Engineer: The target is the muconolactone isomerase domain-containing protein from Corynebacterium alimapuense.

Target sequence: MPGQLFEGQLMSTWLIRLSAQLPAEMDPEARADLIERTRLAVEGWPEVQLWRLVGGWSVVAVVNSEHPHELIVELPLYPWLTVNIEPLAAF

Starting nanobody, numbered sequentially: DVQLVESGGGLVQAGGSLRVSCAASGRTFSIQAMGWFRQAPGKEREFVAAIIWFLGSTYYADSVKGRFTISRDSAKNTVYLQMNSLKPEDTAVYYCAASRTYSLAGIYEAESYDYWGQGTQVTVSS

Folding the sequences together gives this model.
Amino acid sequence: MPGQLFEGQLMSTWLIRLSAQLPAEMDPEARADLIERTRLAVEGWPEVQLWRLVGGWSVVAVVNSEHPHELIVELPLYPWLTVNIEPLAAF
Amino acid sequence: DVQLVESGGGLVQAGGSLRVSCAASGRTFSIQAMGWFRQAPGKEREFVAAIIWFLGSTYYADSVKGRFTISRDSAKNTVYLQMNSLKPEDTAVYYCAASRTYSLAGIYEAESYDYWGQGTQVTVSS
């Protein structure tokens, strides 16, 4: 697939904010498994820089990928994620 | 804040085509998804189509797949809904919506959208 274009530019660096809203009644062991597997997946993103927001499961990432959508939709937590994504350009 | 203005509605015969547009202004950098909903008299507002703004991924209601196409013009902060093979059942007020985040389920749900236009009437005559 061709890389993501925005305003005619090929964009390969992305700011991604993820926040999870998990049901309170979710089995605790399943909850922990999803969180752990998602953490491992995000840590494996290409050239990623990661921050965790305090006070819940929320992540801020800067990642280099021409296919950021595929990275996001394949996360184990994706069904429970709220996403914000923006392209970044060099200063 | 974000303001949304729809245009392009009108009267068209069944089988015909129509393109509606939605121009966003204001704090448009905060938009993560844009979509179209419609409401016929006596019915609830229903999802039609949406696009994830920066990624271009598109979503459609089953009732419009293959007939309607959502697209964007990022330079103009505008989304389009191309409606082909129109049926009388497509008659409705079409509303543009925008959201500051997106999620798998939320893309389809009106409650997930933060900003709304005033709507444009589409009427399909038999």

Analyst: Every structure and outcome here is a prediction, and none rests on a binding measurement.

Engineer: What does Y102F do in the nanobody's CDR3?

Analyst: It brings a large predicted loss. Y102 rests against the target's strand residue V83, and their backbones hydrogen-bond. Phenylalanine lacks only the hydroxyl, yet the candidate cannot be placed reliably on the target. That suggests the hydroxyl matters, although these contacts don't show how.

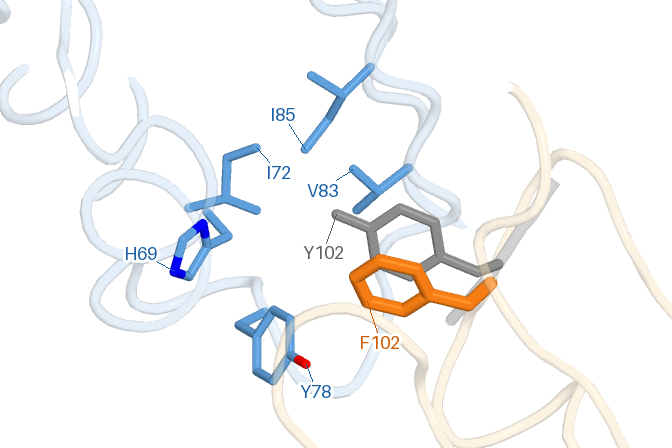
Y102F near the target's V83 and I85, with the old side chain gray, the new one orange and target residues blue. Throughout, dashed lines are the polar contacts of just the one model drawn; the text follows the consensus of the predictions, so the two can differ.

Engineer: How about F54I, in CDR2?

Analyst: The predicted loss is large. F54 lies against the target's F6, E86 and P87, while the isoleucine candidate has no dependable pose. A flat ring may cover proline and its neighbors better than a short, branched side chain can.

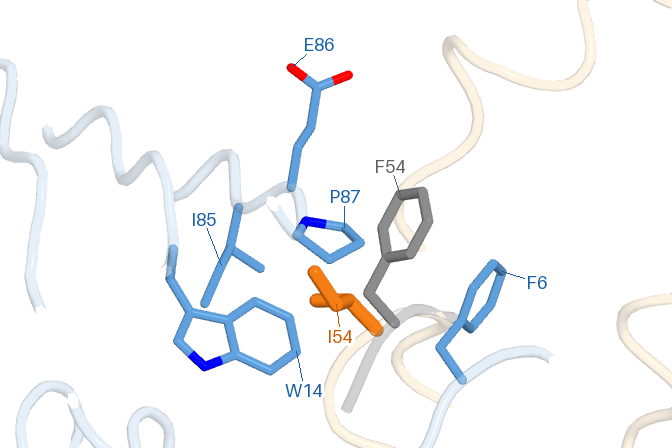
F54I laid onto the earlier design's pose, with the target's F6, E86 and P87.

Engineer: And L55F, next door?

Analyst: That gives a predicted loss. L55 touches the target's W14, H69 and I85, bridging strands and a helix, but F55 keeps only H69. The binder's F54 takes over W14 and I85 and leaves E86, while its S57 stops packing against H69. The bulkier ring seems to rearrange the loop's contacts.

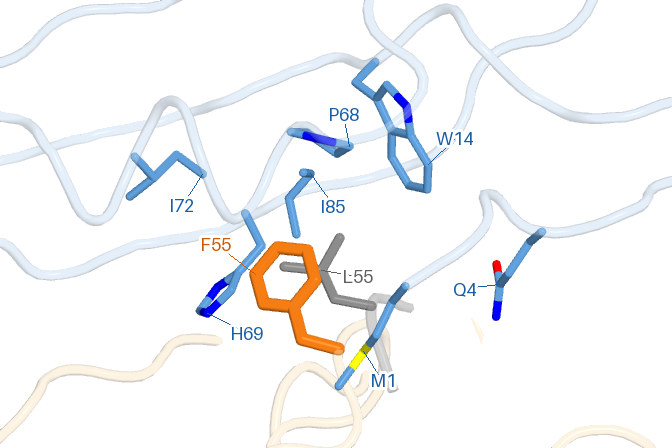
L55F among the target's W14, H69 and I85.

Engineer: What comes of I52L, also in CDR2?

Analyst: A large predicted loss. I52 only grazes the target's H69, and with leucine the binding position becomes uncertain. So faint a contact hardly explains this; perhaps isoleucine's branching supports the loop's shape.

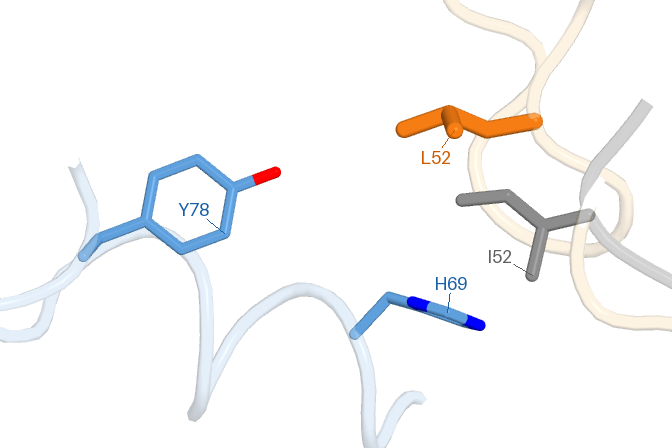
I52L with the target's H69 and Y78.

Engineer: Where does S57I, in the same loop, come out?

Analyst: It is a predicted gain and becomes the incumbent. S57 both hydrogen-bonds to and lies against the target's helix residue H69. Isoleucine gives up the bond but keeps the packing, so a larger surface against the histidine ring may be worth more.

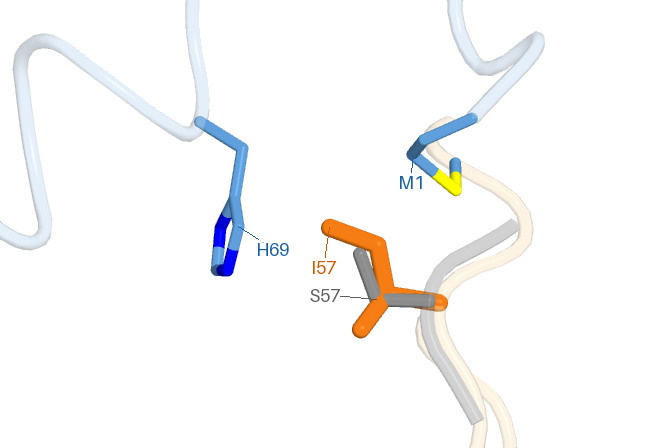
S57I beside the target's H69.

Engineer: With I57 in place, what about S103A in CDR3?

Analyst: Here the predicted loss is large. S103 just brushes the target's L81 and T82, and the alanine candidate has no trustworthy placement. Serine's hydroxyl might help organize CDR3, but the interface contacts leave the cause open.

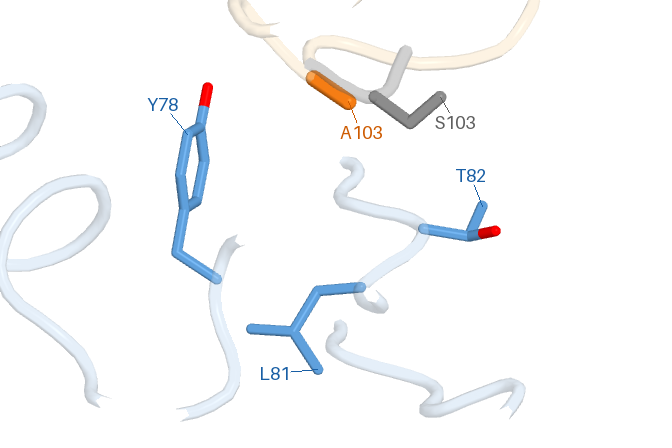
S103A near the target's L81 and T82.

Engineer: How does F54L compare with the incumbent?

Analyst: It shows a large predicted loss. The ring's contacts with the target's F6, E86 and P87 give way to an uncertain pose. As with isoleucine, being hydrophobic is apparently not enough here.

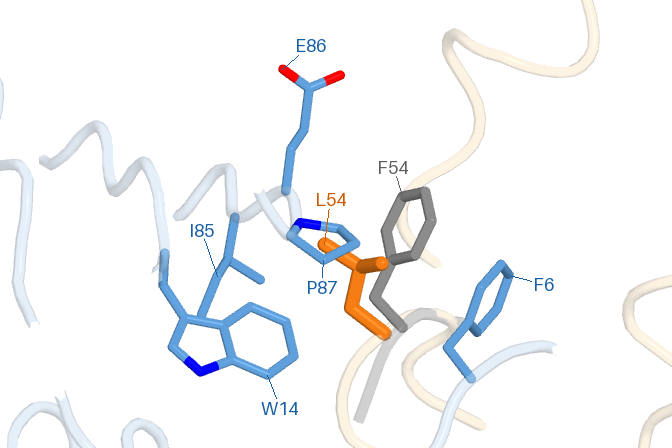
F54L overlaid on the earlier design's pose, with the target's F6, E86 and P87.

Engineer: What happens with L55M?

Analyst: This mutation carries a large predicted loss. Methionine keeps leucine's contacts with the target's H69 and I85 and adds P68, but loses W14. The binder's W53 also leaves the target's F6. Both F55 and M55 miss W14, hinting that leucine's compact fork suits that spot.

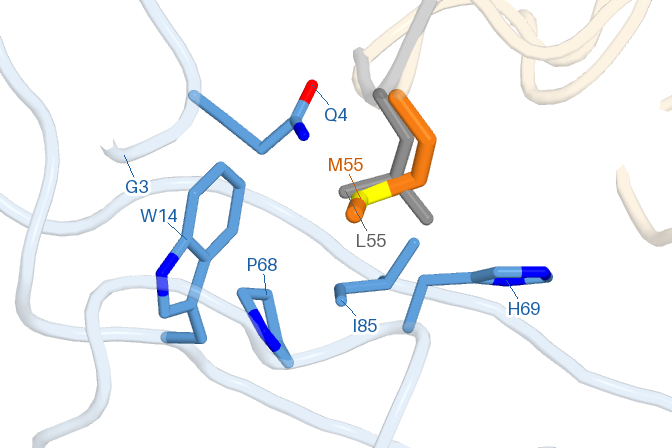
L55M with the target's W14, P68, H69 and I85.

Engineer: And L55Y?

Analyst: A large predicted loss follows. Leucine's fit among the target's W14, H69 and I85 is replaced by no convincing arrangement. Tyrosine's bulk and polar tip may both be awkward in this largely hydrophobic space.

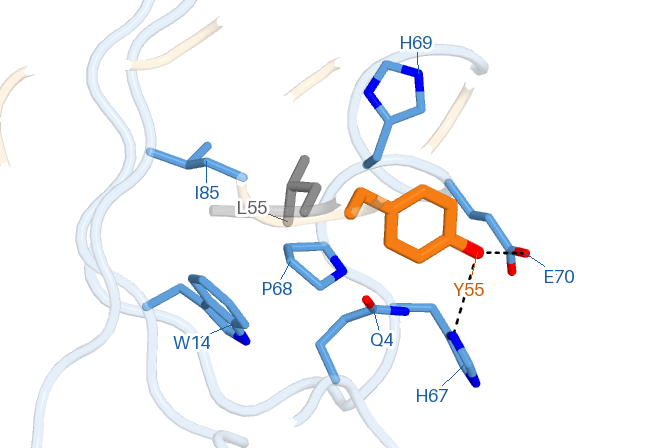
L55Y near the target's W14, H69 and I85.

Engineer: What does I57Q change?

Analyst: It yields a predicted gain, so Q57 carries forward in the incumbent. Glutamine lies against the target's H69, as isoleucine does, so the contacts don't explain the difference. Both are larger than serine, suggesting that reach toward the histidine counts and that a polar end is acceptable.

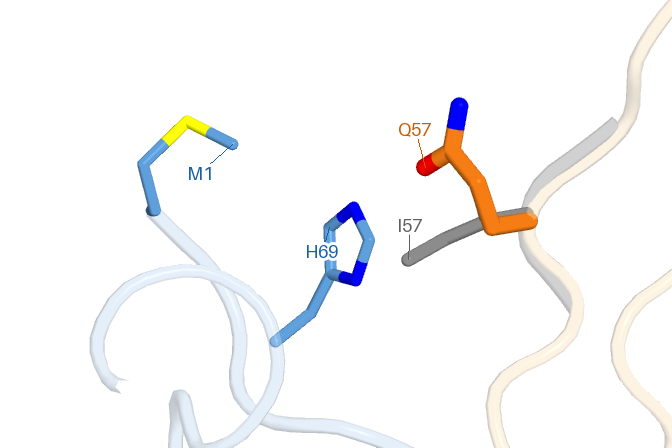
I57Q next to the target's H69.

Engineer: How does F54K fare on that background?

Analyst: The result is a large predicted loss. In this incumbent, F54 rests on the target's E86 and P87. Lysine trades that packing for a salt bridge with E86, and the binder's Q32 adds a hydrogen bond to the same glutamate. Surface charge pairs compete with water, and this one apparently cannot replace the ring.

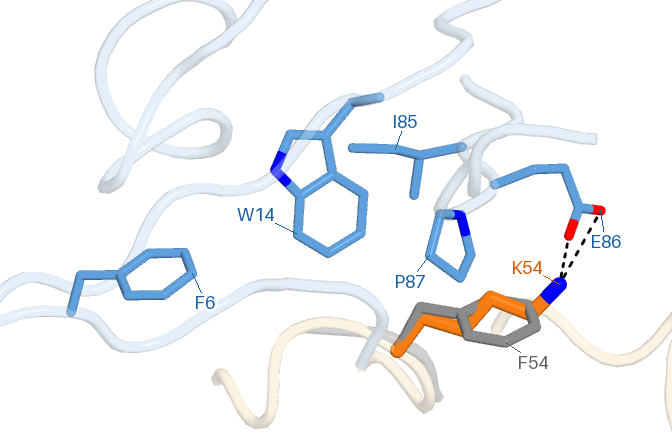
F54K beside the target's E86 and P87.

Engineer: What about Y102F now that Q57 is present?

Analyst: It registers a predicted loss, milder than before. F102 retains tyrosine's backbone bond and packing with the target's V83 and adds I85, but the binder's L104 loses the target's P79. Tyrosine is favored on both backgrounds, possibly because it helps seat CDR3.

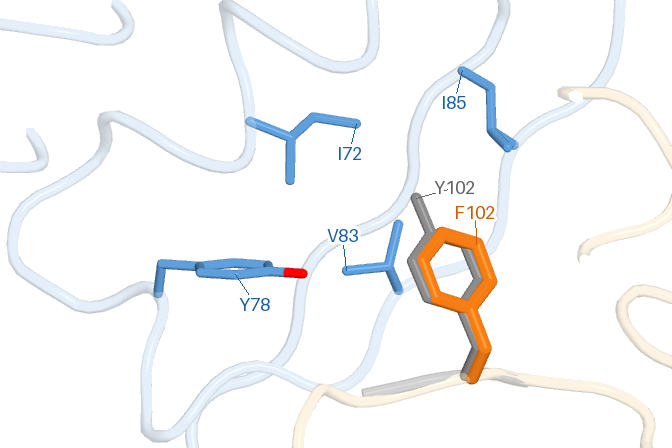
Y102F with the target's Y78, V83 and I85.

Engineer: What is the effect of Q32T, in CDR1?

Analyst: We see a large predicted loss. Q32 lies along the target's N84 and hydrogen-bonds to the backbone of I85, whereas threonine only bonds to N84. The binder's Q57 gains a hydrogen bond to the target's H69, and its T101 now touches V83. These seemingly cannot make up for glutamine's reach to the strand backbone.

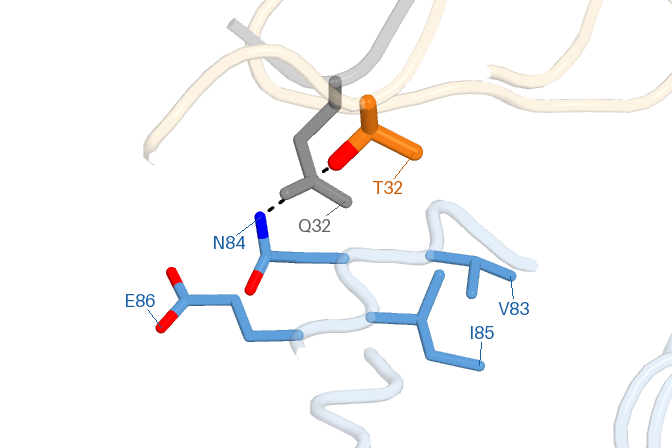
Q32T alongside the target's N84 and I85.

Engineer: How does Y102R do?

Analyst: It amounts to a large predicted loss. Tyrosine's pairing with the target's V83 gives way to an unresolved pose. Arginine could make the same backbone bond, so the likelier problem is a flexible, charged side chain beside valine.

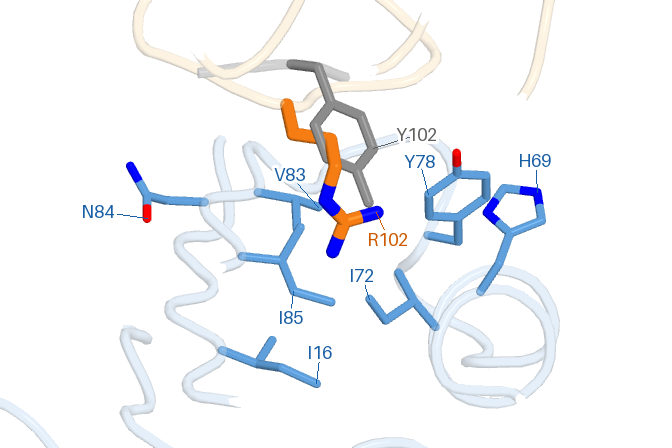
Y102R laid onto the earlier design's pose, with the target's I72, V83 and I85.

Engineer: And Q32I?

Analyst: For that candidate, the predicted loss is large and no reliable complex emerges. Isoleucine's side chain cannot reproduce glutamine's hydrogen bond to the target's I85 backbone. Together with threonine, it suggests that the position needs both length and a polar end.

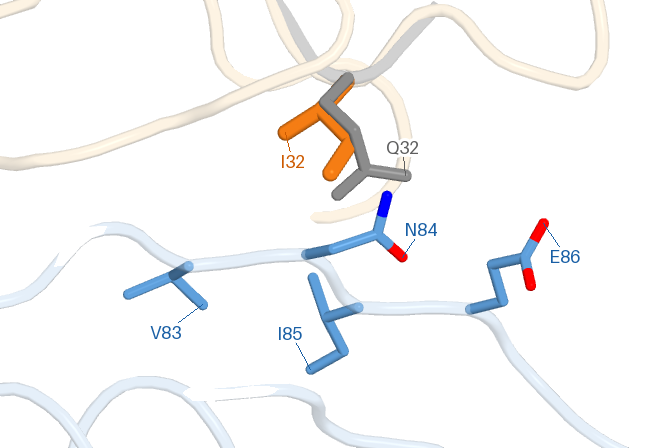
Q32I superimposed on the earlier design's pose, near the target's N84 and I85.

Engineer: What about Y102K?

Analyst: That is a large predicted loss. Where tyrosine sits on the target's V83, lysine leaves the placement in doubt. Like arginine, it swaps a ring for a charged chain, probably a poor match for this nonpolar surface.

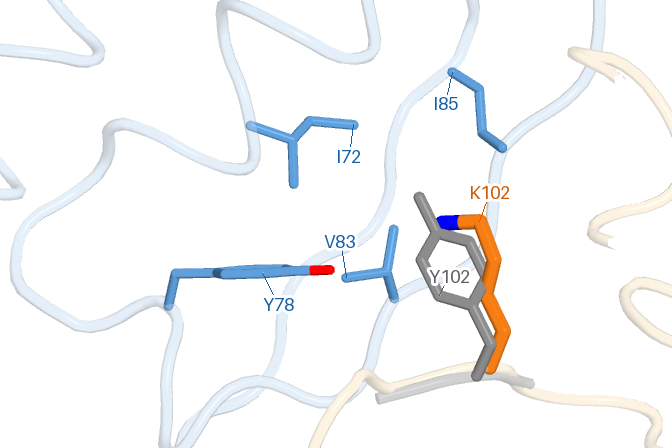
Y102K placed on the earlier design's pose, with the target's I72, V83 and I85.

Engineer: Which design is best overall?

Analyst: The one carrying only S57Q, reached through isoleucine. It is a predicted gain over the start, with moderate confidence in its interface.

Final sequence: DVQLVESGGGLVQAGGSLRVSCAASGRTFSIQAMGWFRQAPGKEREFVAAIIWFLGQTYYADSVKGRFTISRDSAKNTVYLQMNSLKPEDTAVYYCAASRTYSLAGIYEAESYDYWGQGTQVTVSS

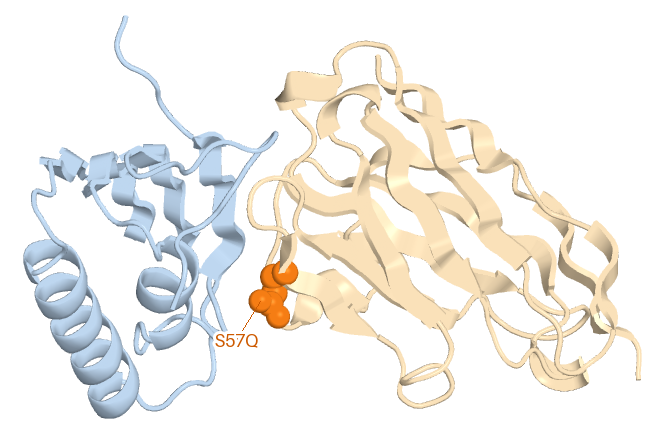
The whole final complex, with the target pale blue, the binder pale orange and the changed side chain, Q57, as orange spheres.

Engineer: What does this target want from a binder?

Analyst: The predictions favor a binder that follows the target's strand from L81 to P87. The binder's R100 and Y102 make hydrogen bonds through their backbones to the target's N84 and V83, and its Q32 reaches the I85 backbone with a long, polar side chain. Its T101 rests on the target's T82, and its L104 on the loop residues Y78 and P79, though neither is varied here.

Tyrosine is preferred at binder position 102. In CDR2, the favored residues are phenylalanine at 54 against the target's E86 and P87, leucine at 55 among W14, H69 and I85, and glutamine at 57 against H69.

The predictions argue against giving up the rings at 54 and 102, whether for positive charges or, at 54, for aliphatic chains. They also disfavor longer or aromatic residues at 55 and short, branched ones at 32. Even modest swaps at the binder's I52 and S103 bring large predicted losses, so a residue with little target contact is not necessarily free to change.